The target is ribonuclease VapC from Nitrospirillum amazonense.

Target sequence: MLTARRLYVDANIIIYFFKAGGVLQQKAIEAFSYAQANRIPLITSELTVAECLFGPHKAGNQALVEGYRQLFHELGIFQLVPIKLQTIEAAARLGAHHQIKLMDALHVATAIEAGCDSLLTNDLKIRAGVDVQIIQFSGL

Starting nanobody, numbered sequentially along the chain: EVQLVESGGGQVETGGSLRLSCQASGSTSSIRIMAWFRQRPGKEREFVATIFWSSGLATYGSSVKGRFTISRDNAKSTVYLQMNSLKPEDTAVYYCYALTGYGPSWGQGTQVTVSS

Predicted complex (target, then binder):
């Protein structure tokens, strides 16, 4: 079960919450509900905003673009943290050292900088001994 | 598409209470989050309260926390806002909001006026 004190959430889980059907959507709903019930802050980053908006922009789906914008900026659900140059440089170092893809290393570095003890993801390749607990979404 | 209709607005004295309702129709199975926003005279629209549709768990804006309660009835596709200890500063048009897998939907708004 989810035991985080401050939880970093990646883009895929947010996307599953809205558009994915079946088991993945249900698990995303349960994870967010559990965090709220236990007063676990939901943390994410400016990179996540870009990842969520990219598909809807490519598809010309302005309604969904506006929905994601309101989700991140107006509904009081997520703490949205900025991506700073020092975090970007730390991500490069962390990714090279732990052999993690740069995009994944950016999420990990941001989670660490934001004081998150846990990172919720569905990327099975983020398991190299980083300073934050990796929680596999599919294993919940 | 989801259509939203608010009701329950009106005039009330300072310290009084009102209960707003918002009934959703159409593709209501697509609703993920419901919320209330408000627009006070001369101000921009602001967040009041959010509820996760499936769990019923809620988040509140700092100016209303402890005084307002959002709730929902999934069977009736309805969200409520119980407003207690009302102040003149709560005078606004209150808007129902739904965030669905297809994007946002807004109600037309209902006026709440708190007199001194």
């Amino acid at each position: 079960m989810l035991t985080a004190r401050r939880l970093y959430v990646d883009a895929n889980i947010i996307i599953y919450f809205f558009k994915a059907g079946g088991v993945l959507q249900q698990k995303a709903i349960e994870a967010f509900s559990y965090a709220q019930a236990n007063r676990i802050p939901l943390i994410t980053s400016e990179l996540t905003v870009a990842e969520c908006l990219f598909g809807p922009h490519k598809a010309g789906n302005q309604a969904l673009v506006e929905g994601y914008r309101q989700l991140f900026h107006e509904l009081g659900i997520f703490q949205l943290v900025p991506i700073k140059l020092q975090t970007i440089e730390a991500a490069a170092r962390l990714g090279a050292h732990h052999q993690i893809k740069l995009m994944d290393a950016l999420h990990v570095a941001t989670a660490i900088e934001a004081g998150c003890d846990s990172l919720l993801t569905n990327d099975l390749k983020i398991r190299a001994g980083v300073d934050v607990q990796i929680i596999q979404f599919s294993g919940l | 598409e989801v259509q939203l209709v608010e009701s329950g607005g009106g005039q009330v004295e300072t310290g009084g209470s009102l209960r707003l309702s918002c009934q959703a129709s159409g593709s209501t199975s697509s609703i993920r989050i419901m919320a209330w926003f408000r627009q006070r005279p001369g101000k921009e629209r602001e967040f009041v309260a959010t509820i996760f549709w499936s769990s019923g768990l809620a988040t509140y804006g700092s100016s209303v926390k402890g005084r307002f309660t959002i709730s929902r009835d999934n069977a009736k596709s309805t969200v409520y806002l119980q407003m207690n200890s009302l102040k003149p500063e709560d005078t606004a048009v209150y808007y129902c909001y739904a965030l669905t897998g297809y994007g946002p939907s807004w109600g037309q708004g209902t006026q709440v006026t708190v007199s001194s």

All structures and binding effects described here are computed, and none has been measured.

The first mutant is F52N. The binder's Phe52, in CDR2, lies against target Phe17, Phe32, Gln36 and Ile77. Here is what F52N does to this binder: it lowers predicted affinity. Asn52 makes a hydrogen bond to target Ser33 but gives up the ring's contacts, and binder Thr50 loses its hydrogen bond to the backbone of target Leu75. A small amide is probably a poor cover for this largely hydrophobic patch. The starting design remains the incumbent.

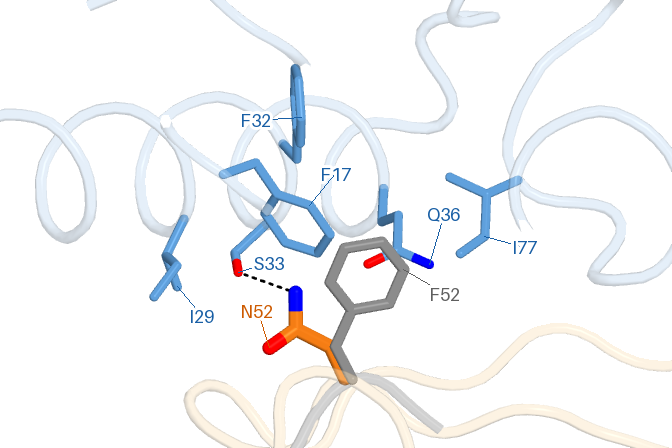
F52N near target Phe17, Phe32, Ser33, Gln36 and Ile77, with the old side chain gray, the new one orange and target residues blue. Dashes in these pictures mark polar contacts in a single prediction; a bond that most other predictions lack is treated as absent in the text.

T50D changes a CDR2 threonine that hydrogen-bonds to the backbone of target Leu75 and rests against Ile77, both in a loop. The predicted binding call for T50D is a loss. Asp50 bonds to the backbone of target Gly76 instead and no longer meets Ile77. Burying a charge beside this nonpolar loop may cost more than the new bond returns.

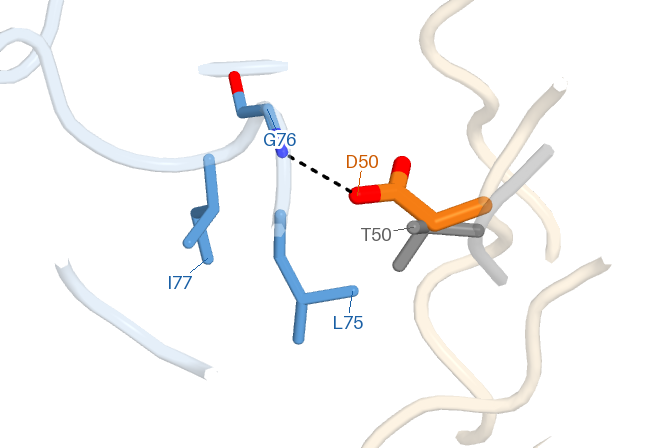
T50D beside target Leu75, Gly76 and Ile77.

G103K adds a long, charged side chain in CDR3, where Gly103 only grazes target Ala63 and Leu64. Carrying G103K, the binder forms a predicted interaction far weaker than the incumbent's. Lys103 reaches target Ala63, but binder Pro104 loses that same residue, and binder Arg32 loses target Phe18 and its bond to the Phe17 backbone. CDR3 may need glycine's small size or backbone freedom to settle against the helix.

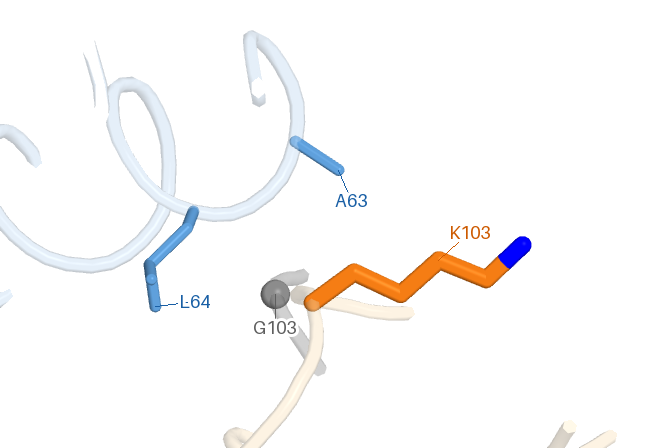
G103K beside target Ala63 and Leu64.

T100F replaces a CDR3 threonine that has only marginal contact with target Phe18. The complex with the binder bearing T100F is likely looser than with the incumbent. The ring gets no better hold on Phe18 than threonine does. Binder Arg32 trades target Phe18 for Gln25, and binder Leu57 loses target Gln36. The extra bulk seems to unsettle the interface without finding a surface of its own.

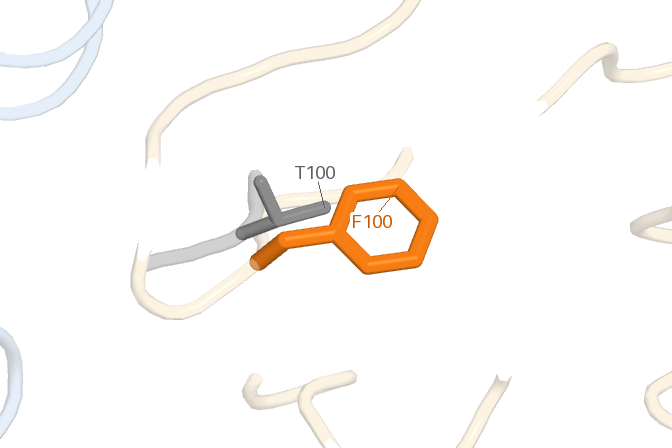
T100F, with no target residue close enough to be drawn.

F52K returns to the CDR2 ring that sits among target Phe17, Phe32, Gln36 and Ile77. The predicted outcome for binding is a steep decline. The mutant cannot be placed reliably on the target, so its contacts are unknown. As with asparagine, the likely trouble is the loss of an aromatic surface, here compounded by a charge in a hydrophobic spot.

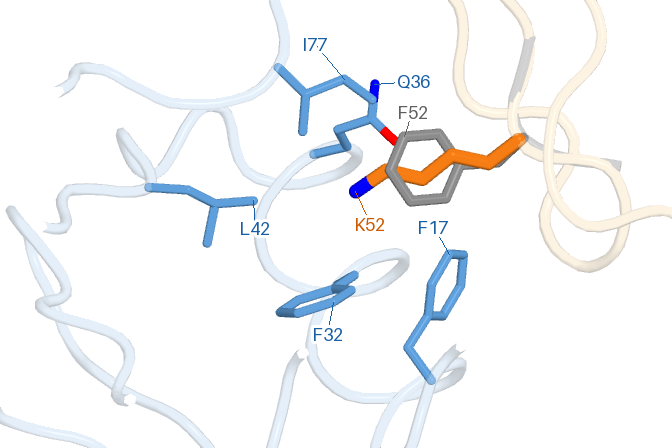
F52K laid onto the earlier design's pose, near target Phe17, Phe32, Gln36, Leu42 and Ile77.

Y102E swaps a ring for an acid in CDR3, where Tyr102 only brushes target Ala63 and Leu64. The binder with Y102E is predicted to outbind the incumbent. Glu102 is just as peripheral, and the new contact lies elsewhere, between binder framework residue Phe47 and target Gly76. Glutamate is generally comfortable in solvent, but the contacts do not explain the gain. This mutant becomes the incumbent.

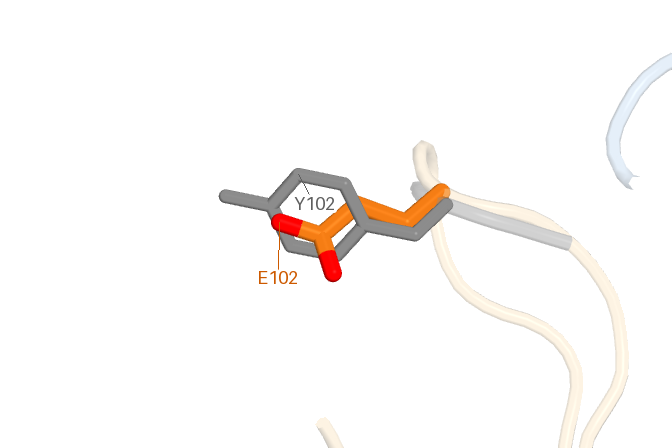
Y102E, with no target residue close enough to be drawn.

L57V shortens a CDR2 side chain that leans on Gln36 and Ala37 of a target helix. The edit raises predicted affinity. Val57 keeps those contacts and adds target Ser33. Binder Ile33 now reaches target Leu75, while binder Arg32 rearranges its contacts with target Phe18 and Gln25. The shorter residue may let CDR2 sit more snugly along the helix. The incumbent now carries Y102E+L57V.

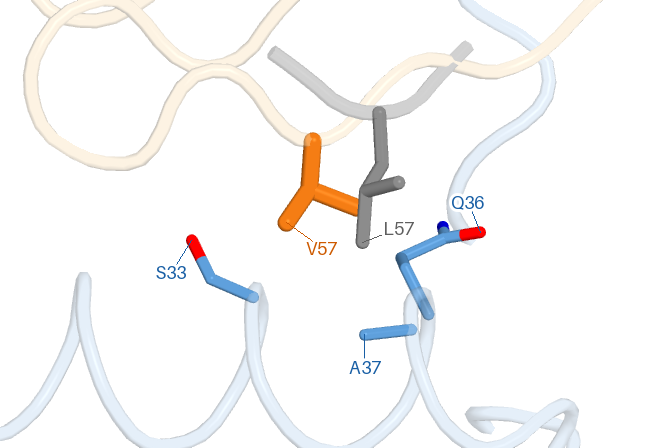
L57V against target Ser33, Gln36 and Ala37.

R32G removes a CDR1 side chain. Arg32 hydrogen-bonds to the backbone of target Phe17 and Phe18 and lies along Phe17 and Gln25. The computed call for R32G is a large loss. Gly32 hardly reaches target Phe17 and Ile29, and the bonds from binder Thr50 to the target's Leu75 backbone and from binder Thr59 to target Gln36 also disappear. Arginine probably serves as an anchor, offering both a long stem for packing and a polar tip.

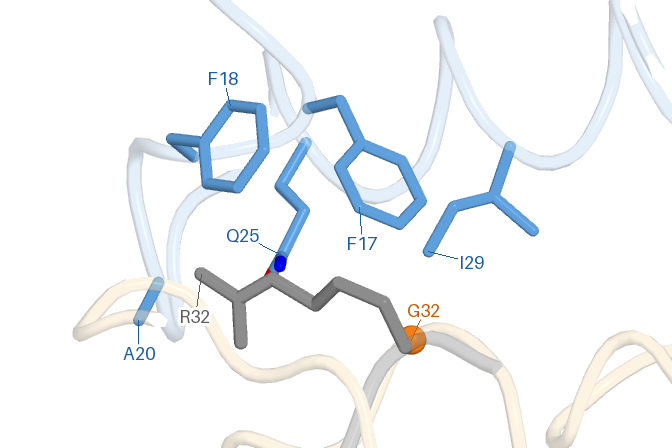
R32G near target Phe17, Phe18, Ala20, Gln25 and Ile29.

T50N puts an amide in place of the CDR2 threonine that bonds to the backbone of target Leu75. Carrying T50N, the binder forms a modelled interaction that roughly matches the incumbent's. Asn50 makes the same bond, with minor contact changes around it. Set beside T50D, this suggests that the position suits a neutral side chain able to donate a hydrogen bond, which aspartate normally cannot. The incumbent keeps threonine.

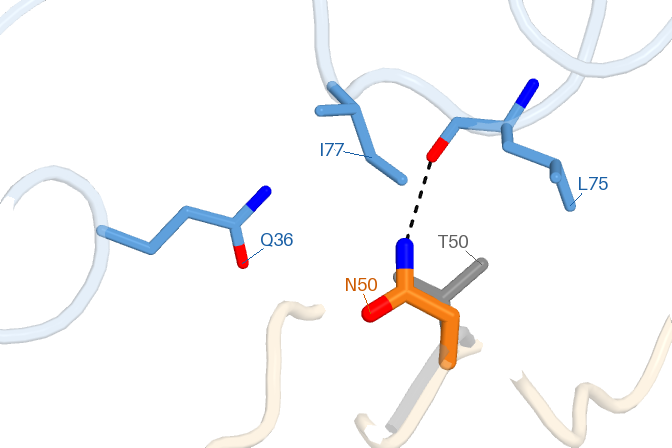
T50N near target Gln36, Leu75 and Ile77.

T59V exchanges a hydroxyl for a methyl in CDR2, where Thr59 hydrogen-bonds to target Gln36. The complex with this mutant is likely about as tight as with the incumbent. Val59 cannot make the bond but settles against target Gln36 and Gly76. Packing seems to make up for the polar contact, and the edit is not carried forward.

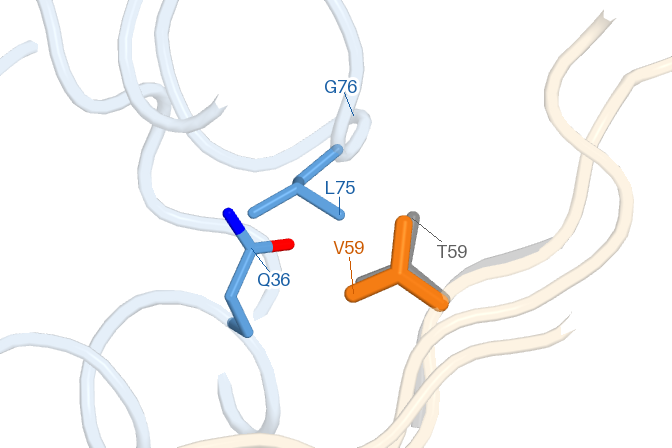
T59V near target Gln36, Leu75 and Gly76.

L99I moves the branch point of a CDR3 leucine that nestles among target Phe18, Gly67 and Leu71. The computed outcome for binding is a sharp decline. Ile99 keeps target Phe18 and Leu71 but trades Gly67 for Leu75. Binder Arg32 and Thr50 lose their bonds to the backbone of target Phe18 and Leu75, respectively. Since the two side chains are alike in size and hydrophobicity, shape is the probable cause.

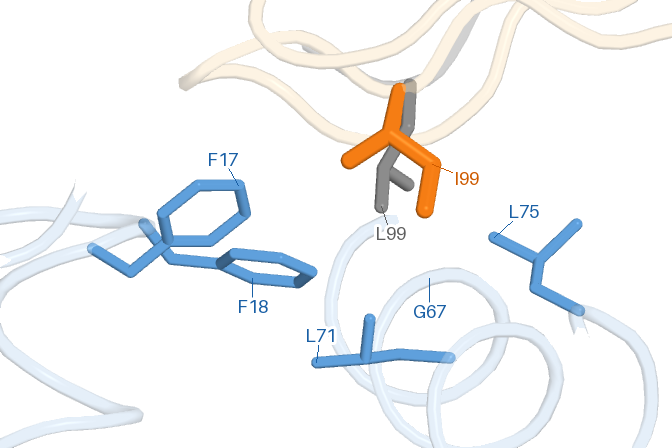
L99I among target Phe17, Phe18, Gly67, Leu71 and Leu75.

V57H brings a polar ring to CDR2, where Val57 touches target Ser33, Gln36 and Ala37. The binder with V57H is expected to bind about as well as the incumbent. His57 keeps only target Gln36, while binder Arg32 shifts to meet target Phe18 and Ile29 and bond to Gln25. Small size therefore cannot be the whole explanation for valine's advantage over leucine, and the contacts leave the rest unclear. Valine stays.

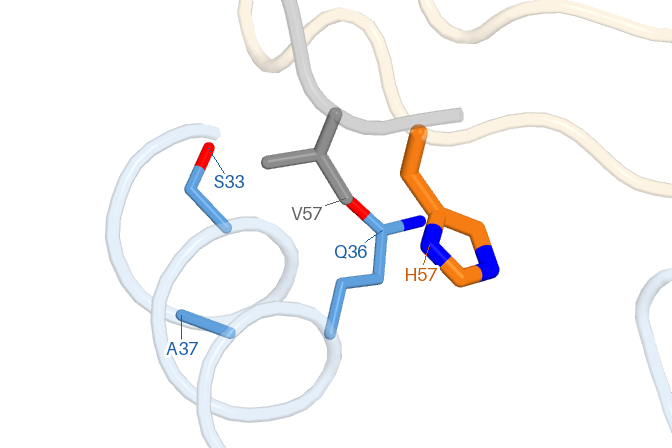
V57H against target Ser33, Gln36 and Ala37.

S54V alters a CDR2 serine that just skims target Gln26 and Ile29. The edit leaves predicted affinity essentially unchanged. Val54 finds no lasting contact with the target, so its added hydrophobic surface probably goes unused. The incumbent stands.

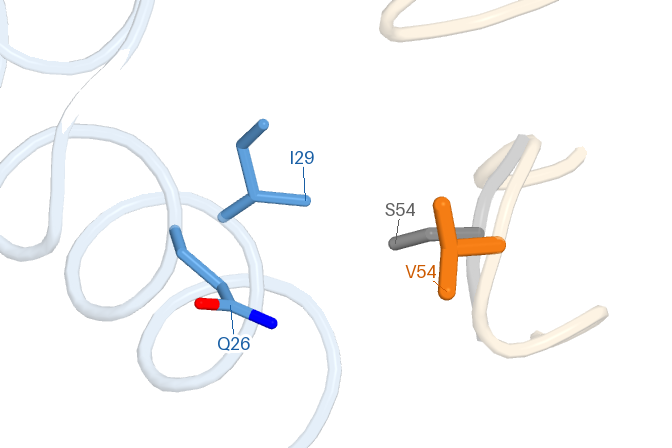
S54V near target Gln26 and Ile29.

S55N lengthens the neighbouring CDR2 serine, which hydrogen-bonds to target Ser33. The predicted call for S55N is no real change. Asn55 preserves that bond, and although a few contacts lapse elsewhere, including binder Thr50's bond to the target's Leu75 backbone, the net effect is negligible. Either small polar residue seems adequate, and serine is retained.

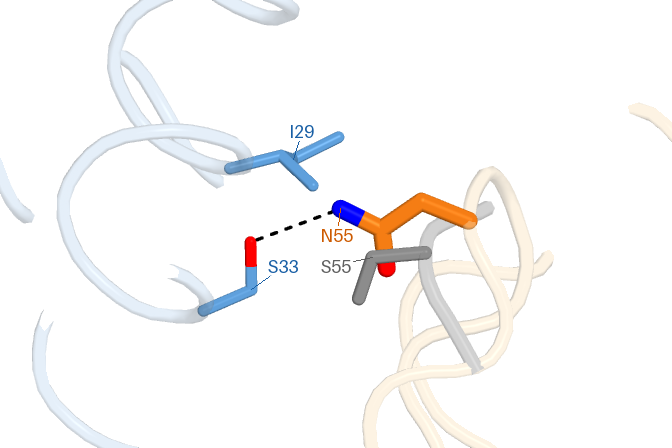
S55N near target Ile29 and Ser33.

G101D places an acid in CDR3, where Gly101 has only glancing contact with target Phe18 and Leu64. Carrying G101D, the binder forms a predicted interaction stronger than the incumbent's. Asp101 rests against target Ala20 and hydrogen-bonds to Gln25. Binder Arg32 gives up its bonds to the backbone of target Phe17 and Phe18, bonds to Gln25 instead and reaches Ile29. A short carboxylate is a good acceptor for a glutamine amide, and it probably extends the interface where glycine has nothing to offer. The incumbent becomes Y102E+L57V+G101D.

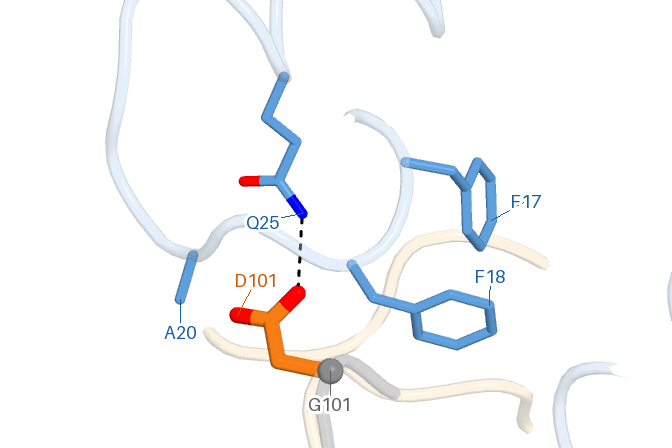
G101D near target Phe17, Phe18, Ala20 and Gln25.

F52N is now made on this incumbent, whose Phe52 contacts target Phe32, Ser33, Gln36 and Ile77. The resulting complex is likely far looser than with the incumbent. No dependable binding geometry emerges for the mutant. The edits gathered since the start evidently do not replace the ring, which again appears central to holding CDR2 in place.

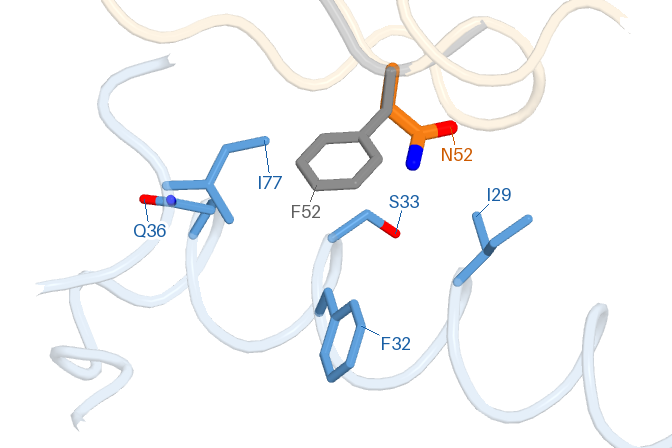
F52N laid onto the earlier design's pose, near target Ile29, Phe32, Ser33, Gln36 and Ile77.

L99F enlarges the CDR3 leucine, which now touches target Phe17, Phe18, Gly67 and Leu71. The predicted outcome for binding is a large decline. Phe99 loses target Phe17 and spreads to Leu64 and Tyr68, while binder Arg32, Ile33 and Phe52 lose target Gln25, Leu75 and Ser33, respectively. The ring's wider reach may come at the price of shifting the binder. Together with L99I, this points to a site that selects for leucine's shape.

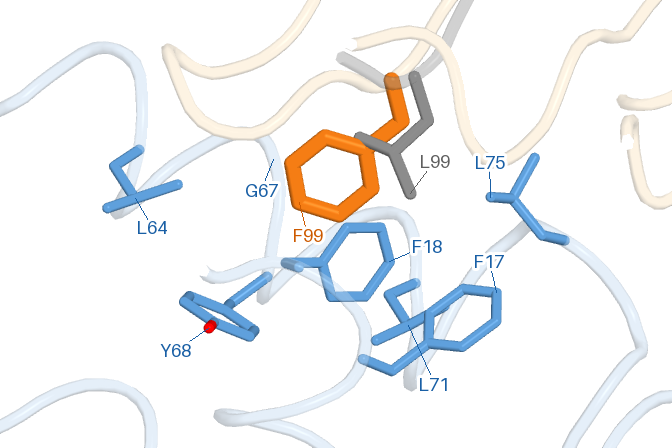
L99F among target Phe17, Phe18, Leu64, Gly67, Tyr68 and Leu71.

The best design overall carries L57V+G101D+Y102E. It is predicted to bind far better than the start, and its modelled interface is a confident one.

Final sequence: EVQLVESGGGQVETGGSLRLSCQASGSTSSIRIMAWFRQRPGKEREFVATIFWSSGVATYGSSVKGRFTISRDNAKSTVYLQMNSLKPEDTAVYYCYALTDEGPSWGQGTQVTVSS

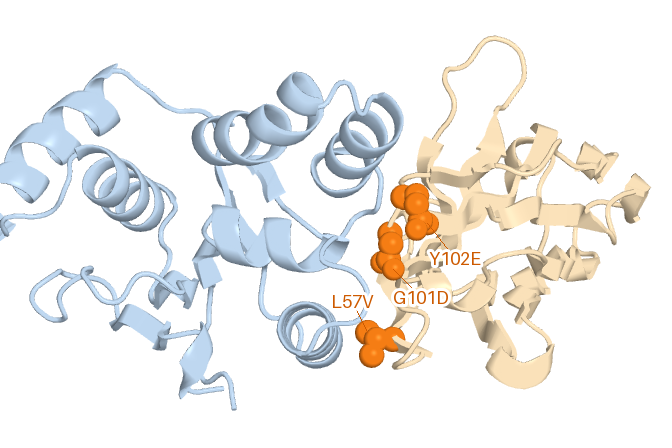
The whole final complex, with the target pale blue, the binder pale orange and the side chains that differ from the start as orange spheres.

Against this target, the predictions favor a binder built on a few well-fitted anchors. Binder position 52 wants its phenylalanine, covering target Phe32, Gln36 and Ile77. Position 99 wants leucine among target Phe17, Phe18, Gly67 and Leu71. Position 32 wants the reach of arginine across target Phe17, Gln25 and Ile29. Binder Ile33, Phe37, Phe47 and Tyr97 gather around target Leu75, and Pro104 meets target Glu66 and Gln70, though none of these is tested by an edit.

Around the anchors, the predictions favor a neutral hydrogen-bond donor at binder position 50 for the target's Leu75 backbone, valine or histidine over leucine at 57, aspartate at 101 to engage target Gln25, and glutamate over tyrosine at 102. Binder positions 54, 55 and 59 tolerate the modest swaps tried. The changes to avoid are a polar or charged residue at 52, a differently shaped hydrophobe at 99, loss of the side chain at 32, an acid at 50, and added bulk such as phenylalanine at 100 or lysine in place of the glycine at 103.